This post follows an antibody Fv, one VH and one VL, as it is edited against a ketosteroid isomerase-like protein from Actinomycetes. Every structure here is a computer prediction, every verdict on binding is drawn from such predictions, and nothing was measured.

Target: MTTSHDDPTQVVKALVAAFNGDDLAAIEGLYEPDSVLIPRAGMEPVSGPDRMAGFARLRELGLPMKAEVRHSYIVDGIALLVVDWSIQGTAPDGREMNLSGTGTDVFRRGADGTWRYLIDNPDGGA

Starting design: VH: EVQLVESGGGLVQPGGSLRLSCAASGFTLRYFDIHWVRQAPGKGLEWVASIDPYNGKTSYADSVKGRFTISADTSKNTAYLQMNSLRAEDTAVYYCARAILYKIDYWGQGTLVTVSS VL: DIQMTQSPSSLSASVGDRVTITCRASQSIGNYLAWYQQKPGKAPKLLIYSASNLQSGVPSRFSGSRSGTDFTLTISSLQPEDFATYYCQQDYGLPFTFGQGTKVEIK

The two are predicted to dock like this:
Amino acid sequence: MTTSHDDPTQVVKALVAAFNGDDLAAIEGLYEPDSVLIPRAGMEPVSGPDRMAGFARLRELGLPMKAEVRHSYIVDGIALLVVDWSIQGTAPDGREMNLSGTGTDVFRRGADGTWRYLIDNPDGGA
Amino acid sequence: EVQLVESGGGLVQPGGSLRLSCAASGFTLRYFDIHWVRQAPGKGLEWVASIDPYNGKTSYADSVKGRFTISADTSKNTAYLQMNSLRAEDTAVYYCARAILYKIDYWGQGTLVTVSS
Amino acid sequence: DIQMTQSPSSLSASVGDRVTITCRASQSIGNYLAWYQQKPGKAPKLLIYSASNLQSGVPSRFSGSRSGTDFTLTISSLQPEDFATYYCQQDYGLPFTFGQGTKVEIK
């Protein structure tokens, strides 16, 4: 059994759990301080507060996130994960929503052995 | 139920002004992008302007830049398109549309703007 | 600006026919492409998003596919309610741009 800090796949699971648990502070802790998120392929990266505002907007949909790691490639302290994700279901107003994508996410292992997002690229497979 | 209702269209002389409204219901405007898209009679669709009410960022098509201003009043759950210095080529049905992550999922019914002498 | 070249501009078909409409982007846009249906006097209705994903409530006879910068909307068996004008749209970036439309008419 591995903890979320020993395996970058567990960081993805922790993100999903924190998002579904409405714990945005926990989400922030999964990212390196110098990390970036690429909101759409080819767009300028965002960081810090803009990343967290993005999660807050998605949370307002009131729908659960799912993610499945398709591939995991680890070389030393760098990992590249291919992740299929979705935010889908029936919203409280009866509307059906289906947002989905394939991410190509990069993680870095810190000196403490903890993996965190370095480049969060949710539409990297577009 | 998600609805977008446009109003404020009509007949106006060249050089005149109109203000279009897009009243949103069934969702909170602040959390969605709003776009205006127009369709001239017998023609295709042309994007006009957008606003992100969360941070106030706006964008405009080159054909309207400097003449049109998009805005949002989140307290009224309504977006607006102020159209100044109107020209004959601005004659169109104007739709407002809701988007998240750039994906447009709902359109209003449209309001007709006719610019004619 | 990204140009969307849609073809054909019109076609005639019978109920039950397989219909294919194509759209080409002037540059790579990934899967950031939507297909809309528009009936006379009505607003456009989203059919396909992200090149191949069927919007909720849209019949499964509609499908979308991508090969590079070429995108295809397919109606596997045309129904009477499918006679309309169809538009592709890139949502890769602003300004959003649309194909010129394909009018599907009764033969």
């Amino acid at each position: 059994m591995t903890t979320s800090h020993d395996d970058p796949t567990q960081v993805v699971k922790a993100l999903v759990a924190a998002f579904n648990g409405d714990d945005l502070a926990a989400i922030e802790g999964l990212y390196e301080p110098d990390s970036v998120l690429i909101p759409r392929a080819g767009m300028e990266p965002v960081s810090g507060p803009d990343r967290m505002a993005g999660f807050a907007r998605l949370r307002e949909l009131g729908l659960p996130m799912k993610a499945e790691v398709r591939h995991s490639y680890i070389v030393d302290g760098i990992a590249l994960l291919v992740v299929d994700w979705s935010i889908q279901g029936t919203a409280p107003d009866g509307r059906e929503m289906n947002l989905s994508g394939t991410g190509t996410d990069v993680f870095r292992r810190g000196a403490d052995g903890t993996w965190r997002y370095l480049i969060d690229n949710p539409d990297g497979g577009a | 139920e998600v609805q977008l209702v446009e109003s404020g269209g009509g007949l106006v002389q060249p050089g005149g002004s109109l203000r279009l409204s897009c009243a949103a219901s069934g969702f909170t405007l602040r959390y969605f992008d709003i776009h205006w898209v127009r369709q001239a009679p017998g023609k295709g669709l042309e994007w006009v302007a957008s606003i992100d009410p969360y941070n106030g960022k706006t964008s405009y098509a080159d054909s309207v830049k400097g003449r049109f201003t998009i805005s949002a009043d989140t307290s009224k759950n309504t977006a607006y398109l102020q159209m100044n210095s109107l020209r004959a080529e601005d004659t169109a049905v104007y739709y407002c549309a809701r988007a998240i992550l750039y994906k447009i999922d709902y359109w209003g019914q449209g309001t007709l703007v006719t610019v004619s002498s | 600006d990204i140009q969307m070249t849609q073809s054909p501009s019109s076609l005639s078909a019978s109920v039950g026919d397989r219909v294919t409409i194509t759209c080409r982007a002037s540059q790579s846009i990934g899967n950031y492409l939507a297909w809309y249906q528009q009936k006379p006097g009505k607003a456009p209705k989203l059919l396909i998003y992200s090149a191949s994903n069927l919007q909720s409530g849209v019949p499964s006879r509609f499908s979308g596919s991508r090969s590079g910068t070429d995108f295809t909307l397919t109606i596997s068996s045309l129904q009477p309610e499918d006679f309309a004008t169809y538009y592709c749209q890139q949502d890769y970036g602003l300004p959003f741009t649309f194909g010129q439309g394909t009018k599907v008419e009764i033969k």

Residues are numbered straight along each chain. In the starting model, VH covers a helix of the target carrying Arg57, Glu60 and Leu61. Tyr31 and Phe32 of CDR-H1 rest on Glu60 and Leu61, while Asp52 of CDR-H2 forms a salt bridge with Arg57. CDR-H3 reaches Arg40, Leu58, Leu61 and Arg95. VL sits over the loop around the target's Arg40 and Ala41 and near its C-terminal end, with Tyr32 of CDR-L1 touching Arg40, Ala41, Asp123 and Ala126. VL Tyr49, Ser56 and Asp91 add polar contacts. Each variant below is compared with the baseline, meaning the best design so far.

Q: Is the VH Tyr31→Arg variant an improvement over the baseline for binding the target?

A: No, Tyr31→Arg is predicted to be a step backward, so the baseline stays. Tyr31 lies in CDR-H1 and packs against the target's Glu60. Arg offers a positive charge to that acidic residue, which sounds attractive, but the model can't place the new side chain with confidence. A likely reading is that the flat aromatic surface of Tyr is worth more here than the charge.

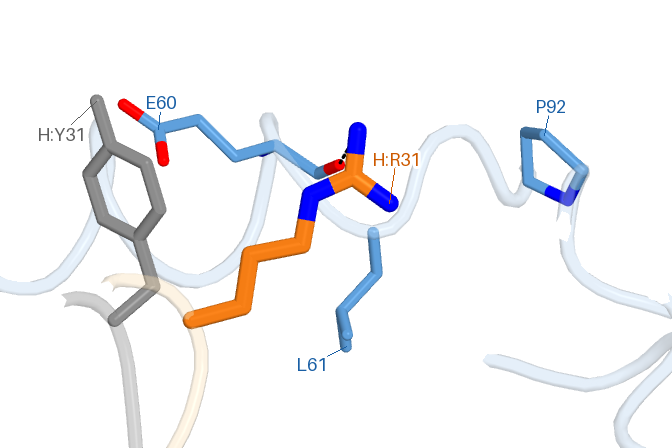
VH Tyr31→Arg, with the old side chain in gray, the new one in orange and the target's Glu60, Leu61 and Pro92 in blue. These views use one predicted model apiece and draw its polar contacts as dashes; the text goes by what most predictions agree on, which may be fewer bonds.

Q: Is VL Tyr49→Phe an upgrade?

A: No, Tyr49→Phe is more of a sidegrade in the predictions, and the baseline is kept. Tyr49 is a framework residue that hydrogen-bonds to the target's Asn98, both to its backbone and to its side chain. Phe has no hydroxyl, so those bonds go, and the ring simply packs on Asn98. The level result suggests that the lost hydrogen bonds were contributing little.

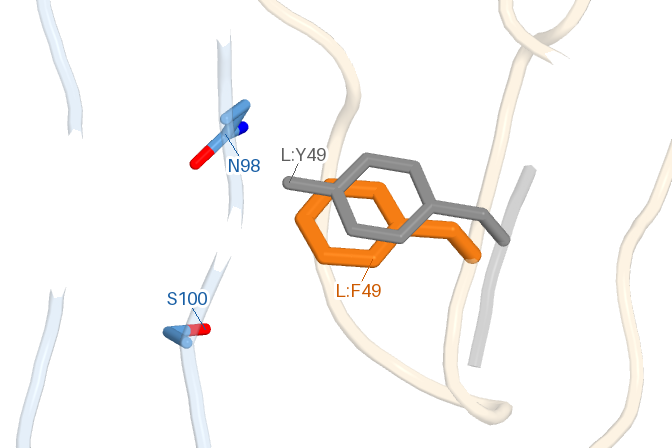
VL Tyr49→Phe beside the target's Asn98 and Ser100.

Q: Say we engineered VL Tyr49→Ser into the binder. Gain, loss, or no real change in binding?

A: A predicted gain: Tyr49→Ser becomes the new baseline. This is the same framework position, but now the ring disappears altogether. Tyr49 had its hydrogen bonds to the target's Asn98, while Ser49 makes no lasting contact with the target at all. The contacts therefore don't explain the gain. One possibility, consistent with Phe being no better than Tyr, is that a large side chain is a poor fit at this spot.

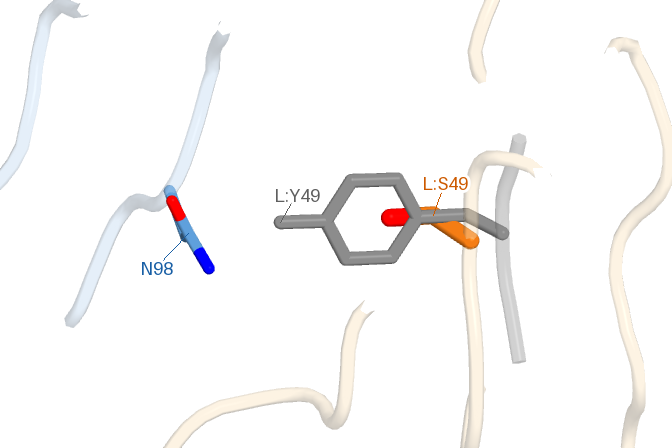
VL Tyr49→Ser beside the target's Asn98.

Q: Sorry for my English, but I want to ask: after the VL Gly30→Tyr mutation, is the binding to the target going down?

A: No, with Gly30→Tyr it is predicted to go up instead, and this variant is the new baseline. Gly30, in CDR-L1, has no side chain and only grazes the target's Ala126. Tyr30 packs on both Ala41 and Ala126. Its neighbors do more as well: VL Asn31 now packs on Ala126, and VL Tyr92 packs on Met43 and hydrogen-bonds to the backbone of Ala41. The probable reason is the extra aromatic surface laid over small, nonpolar residues.

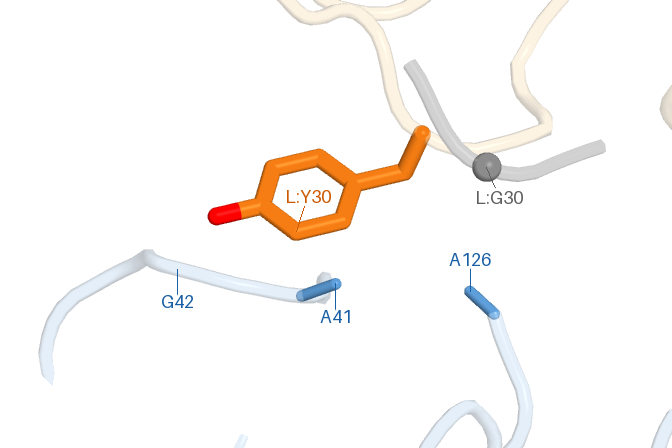
VL Gly30→Tyr beside the target's Ala41, Gly42 and Ala126.

Q: Assume VH Tyr106→Glu were introduced. Is binding to the target predicted to drop?

A: No, with Tyr106→Glu it is predicted to stay level, and the baseline doesn't change. Tyr106 sits late in CDR-H3 and packs on the target's Arg95. Glu106 has only slight contact with that arginine. Its negative charge does suit a positively charged neighbor, which may make up for the lost packing, although the model shows no salt bridge.

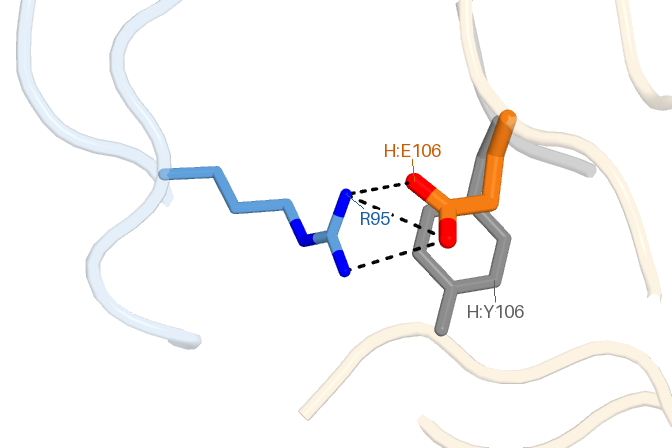
VH Tyr106→Glu beside the target's Arg95.

Q: I need a binder at least as good as the baseline. Does the variant with VH Tyr102→Asp and VL Asn53→Ser clear that bar?

A: Yes, Tyr102→Asp with Asn53→Ser is predicted to match it, though not to beat it, so the baseline stays. In CDR-H3, Tyr102 packs on the target's Arg40; Asp102 keeps that packing and adds a salt bridge, as opposite charges allow. In CDR-L2, Asn53 gives up its hydrogen bond to the target's Ser100, and Ser53 finds no stable replacement. A gain and a loss may be canceling out, but with both edits made together that can't be confirmed.

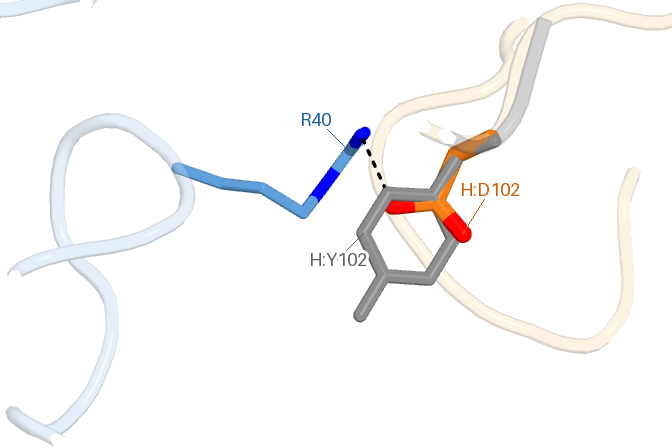
VH Tyr102→Asp beside the target's Arg40.

Q: Is the variant with VL Tyr32→Ile and VL Ser56→Lys an improvement over the baseline for binding the target?

A: No, Tyr32→Ile with Ser56→Lys is a large step backward by prediction, and the baseline stays. Tyr32, in CDR-L1, packs on the target's Arg40, Ala41, Asp123 and Ala126, and also hydrogen-bonds to Asp123 and to the backbone of Ala41. Ser56, in CDR-L2, merely packs on Glu96. In the variant, neither new side chain is placed with confidence. Ile can't form the hydrogen bonds that Tyr32 made, which probably hurts, but the edits came as a pair and the share of each is unknown.

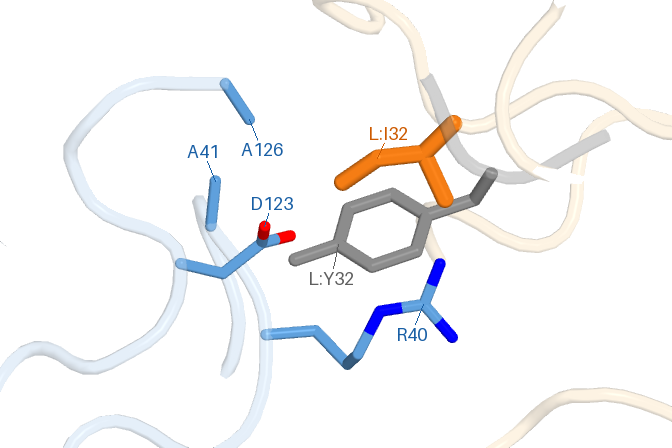
VL Tyr32→Ile beside the target's Arg40, Ala41, Asp123 and Ala126.

Q: Is the pair VH Phe32→Ile and VL Asn31→Arg an upgrade?

A: No, Phe32→Ile with Asn31→Arg is predicted to be a sidegrade, and the baseline holds. In CDR-H1, Phe32 packs on the target's Glu60 and Leu61, while the smaller Ile32 keeps only Glu60. In CDR-L1, Asn31 packs on Ala126. Arg31 preserves that contact and adds a salt bridge with Asp123 plus a hydrogen bond to the backbone of Ser100. The new charge pairing may be paying for the lost hydrophobic contact, though the pair can't be pulled apart.

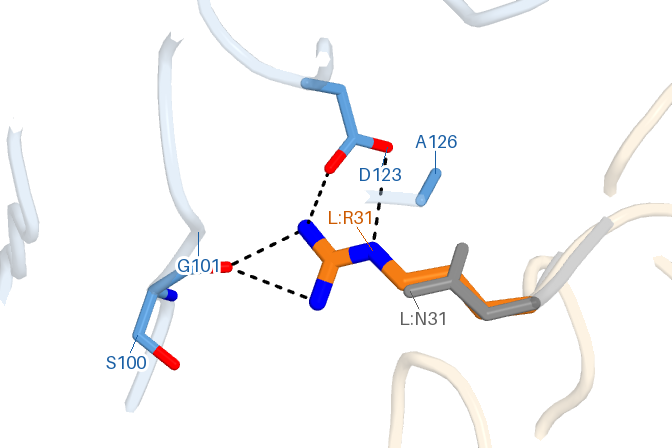
VL Asn31→Arg beside the target's Ser100, Gly101, Asp123 and Ala126.

Q: Say we engineered VH Phe32→Tyr and VH Arg98→Gln into the binder. Gain, loss, or no real change in binding?

A: Gain, according to the predictions: Phe32→Tyr with Arg98→Gln is the new baseline. Phe32 packed on the target's Glu60 and Leu61. Tyr32 leaves Glu60 but packs on Leu61, Arg95 and Met97, and hydrogen-bonds to Asp93. In CDR-H3, Arg98 only skimmed Leu61, whereas Gln98 hydrogen-bonds to Arg95. One salt bridge, from VH Asp33 to the target's Arg57, is lost along the way. Plausibly, a polar ring and a neutral side chain suit this mixed, partly positive patch better, but the edits share the credit.

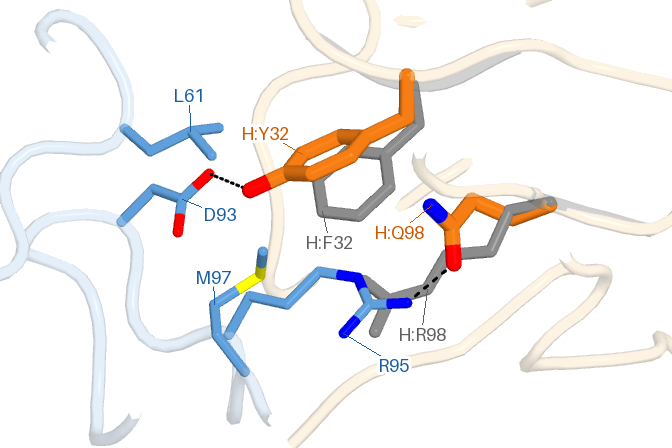
VH Phe32→Tyr and Arg98→Gln, with the old binder laid onto the new pose, beside the target's Leu61, Asp93, Arg95 and Met97.

Q: Sorry for my English, but I want to ask: after the VH Asp52→Asn mutation, is the binding to the target going down?

A: Yes, with Asp52→Asn it is predicted to go down, so the baseline remains. Asp52, in CDR-H2, forms a salt bridge with the target's Arg57. Asn52 is similar in size but neutral, and keeps only a hydrogen bond. VH Asp33 picks up a salt bridge with the same arginine, yet that doesn't rescue the variant. The likely cause is the loss of negative charge at position 52.

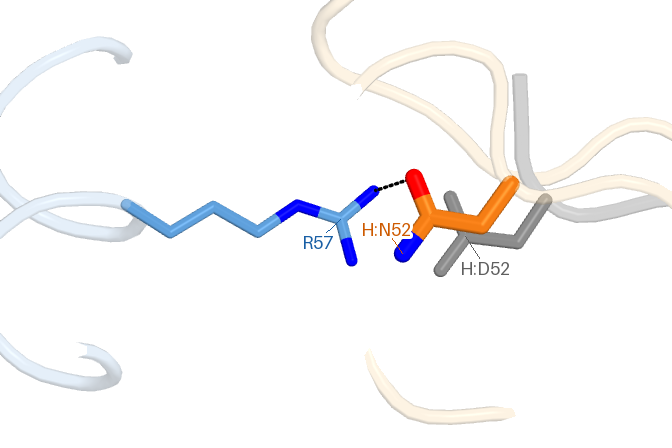
VH Asp52→Asn beside the target's Arg57.

Q: Assume VH Tyr106→Glu were introduced again, this time into the newer baseline. Is binding to the target predicted to drop?

A: No, Tyr106→Glu is once more predicted to leave it level, and the baseline is unchanged. As before, Tyr106 packs on the target's Arg95 and Glu106 has only a light touch there. This time VH Arg30 also gains a salt bridge with the target's Glu60, without any visible benefit in the prediction. The position seems tolerant, perhaps because an acidic side chain near Arg95 is an acceptable substitute for an aromatic one.

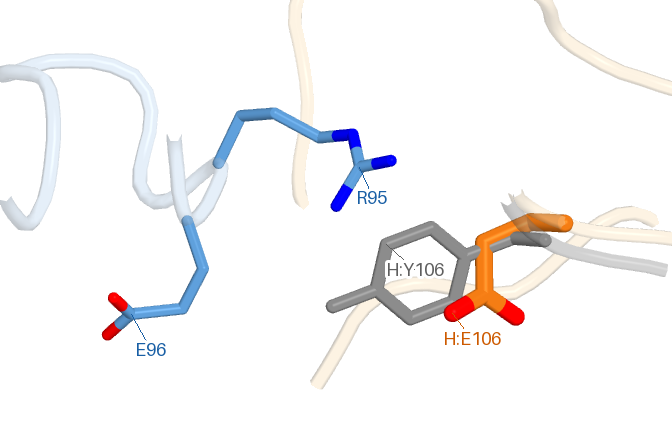
VH Tyr106→Glu in the newer baseline, beside the target's Arg95 and Glu96.

Q: I need a binder at least as good as the baseline. Does the VL Asn53→Thr variant clear that bar?

A: Yes, Asn53→Thr is predicted to match it, and the baseline stays in place. In the current model, Asn53 of CDR-L2 has no lasting contact with the target, and neither does Thr53. Swapping one small polar residue for another where nothing is being touched would be expected to change little.

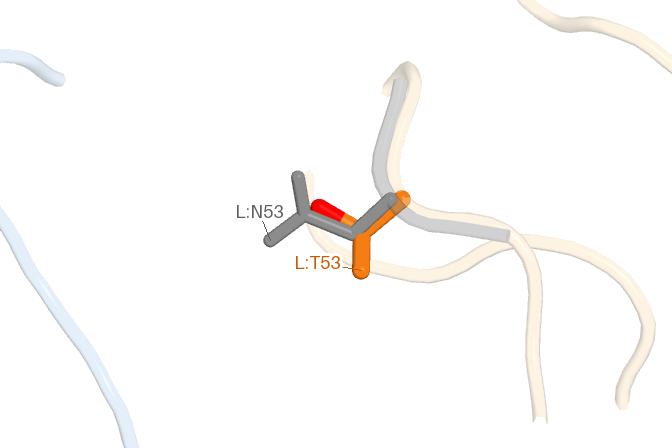
VL Asn53→Thr, with no target residue close enough to be drawn.

Q: Is the variant with VH Lys103→Leu and VL Ser49→Tyr an improvement over the baseline for binding the target?

A: No, Lys103→Leu with Ser49→Tyr is a predicted step backward, and the baseline survives. Position 103, in CDR-H3, makes no stable contact with the target before or after. At framework position 49, Tyr returns but only brushes the target's Asn98. Elsewhere, VH Tyr54 loses its packing on Arg57, and VL Tyr30 and Asn31 lose theirs on Ala126, while VH Asp33 gains a salt bridge with Arg57. The result fits the idea that a bulky residue is unwelcome at VL 49, but Lys103→Leu may also play a part.

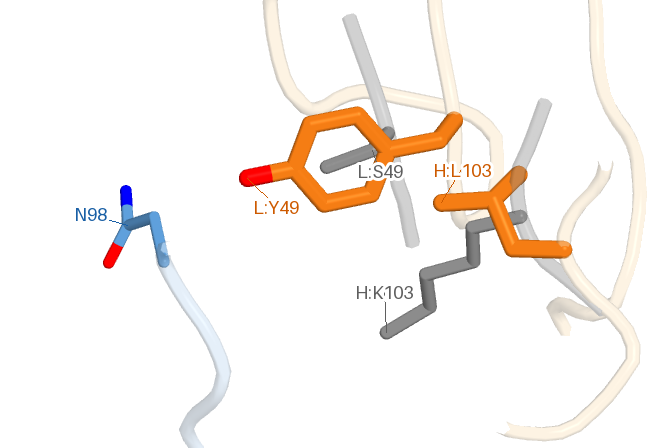
VL Ser49→Tyr and VH Lys103→Leu, with the target's Asn98 drawn.

Q: Is VL Tyr92→Ser an upgrade?

A: No, Tyr92→Ser is a sidegrade in the predictions, and the baseline is kept. On paper Tyr92, in CDR-L3, looks busy: its backbone hydrogen-bonds to the target's Arg40, its side chain hydrogen-bonds to the backbone of Ala41, and its ring packs on Met43. Ser92 retains little more than a glancing contact with Arg40. The contacts don't explain why so much can go at so little predicted cost.

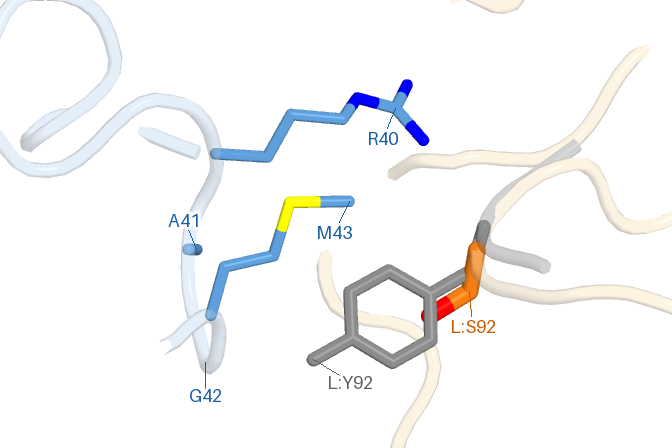
VL Tyr92→Ser beside the target's Arg40, Ala41, Gly42 and Met43.

Q: Say we engineered VH Thr28→Val and VH Tyr32→Lys into the binder. Gain, loss, or no real change in binding?

A: Loss, by prediction: Thr28→Val with Tyr32→Lys falls behind, and the baseline stays. Both positions are in CDR-H1. Thr28 makes a backbone hydrogen bond to the target's Asp93, which is absent with Val28. Tyr32 gives up its packing on Leu61, Arg95 and Met97 and its hydrogen bond to Asp93. VH Gln98 also loses its hydrogen bond to Arg95, while the backbone of VH Leu101 gains one to Arg40. Lys32 puts a positive charge close to Arg95, a probable source of repulsion, though the two edits can't be separated.

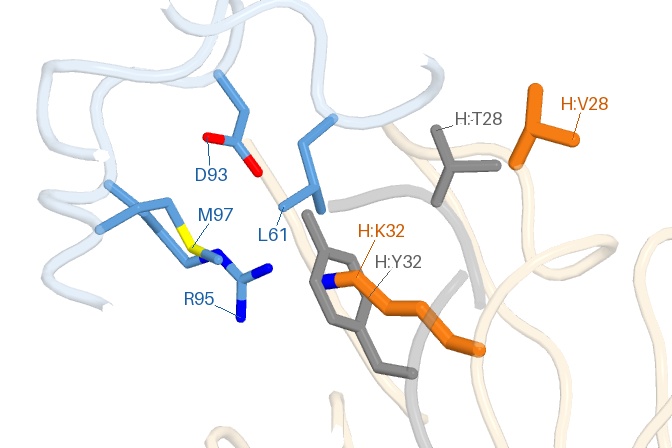
VH Tyr32→Lys and Thr28→Val beside the target's Leu61, Asp93, Arg95 and Met97.

Q: Sorry for my English, but I want to ask: after the VH Tyr102→Lys mutation, is the binding to the target going down?

A: No, with Tyr102→Lys it is predicted to stay level, and the baseline is still the design to keep. Tyr102, in CDR-H3, packs on the target's Arg40, and so does Lys102. Two positive charges side by side would normally be a concern, yet the prediction shows no penalty. The preserved packing may be enough.

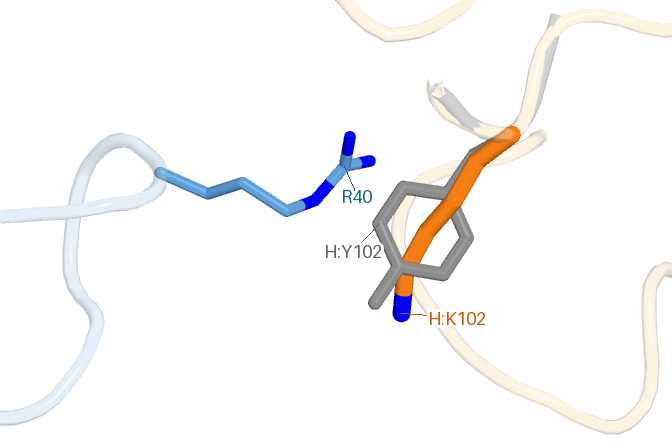
VH Tyr102→Lys beside the target's Arg40.

That leaves the last baseline as the best design overall. It carries VL Tyr49→Ser, VL Gly30→Tyr, VH Phe32→Tyr and VH Arg98→Gln, and is predicted to bind far better than the starting design. Its modelled interface is held with moderate confidence.

Final design: VH: EVQLVESGGGLVQPGGSLRLSCAASGFTLRYYDIHWVRQAPGKGLEWVASIDPYNGKTSYADSVKGRFTISADTSKNTAYLQMNSLRAEDTAVYYCAQAILYKIDYWGQGTLVTVSS VL: DIQMTQSPSSLSASVGDRVTITCRASQSIYNYLAWYQQKPGKAPKLLISSASNLQSGVPSRFSGSRSGTDFTLTISSLQPEDFATYYCQQDYGLPFTFGQGTKVEIK

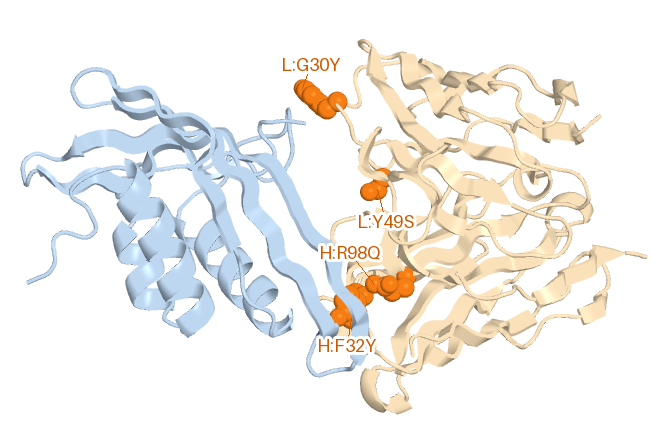
The whole final complex, with the target in pale blue, the binder in pale orange and the side chains that differ from the start as orange spheres.

So what does this target want from a binder? The predictions favor an acidic residue at VH 52, facing the target's Arg57: even the close mimic Asn is predicted to be weaker. They favor an aromatic residue at VH 31 against Glu60, where Arg did worse despite its matching charge. At VH 32, Tyr looks best for the patch formed by Leu61, Asp93, Arg95 and Met97. Ile came out level and Lys worse, but every edit there had a partner, so the preference is likely rather than proven. The same caution covers Gln at VH 98, which arrived together with Tyr32.

On the VL side, Tyr at position 30 is the clearest addition, covering Ala41 and Ala126. Tyr32 appears to be an anchor, with both packing and hydrogen bonds, although its only test was shared with Ser56→Lys. At VL 49 the predictions favor a small residue: Ser beat Tyr, Phe was no better than Tyr, and Tyr's return coincided with a loss.

Other positions look forgiving. VH 106 accepts Tyr or Glu, VH 102 accepts Tyr or Lys and probably Asp, VL 92 accepts Ser, and VL 53 accepts Thr. These are places to adjust other properties of the antibody with less predicted risk. What to avoid is neutralizing the acid that faces Arg57, placing extra positive charge beside Arg95, and putting bulk at VL 49. Above all, a contact seen in a model is not proof of its value: some were lost here at no predicted cost, and one of the gains came with fewer contacts at the edited position.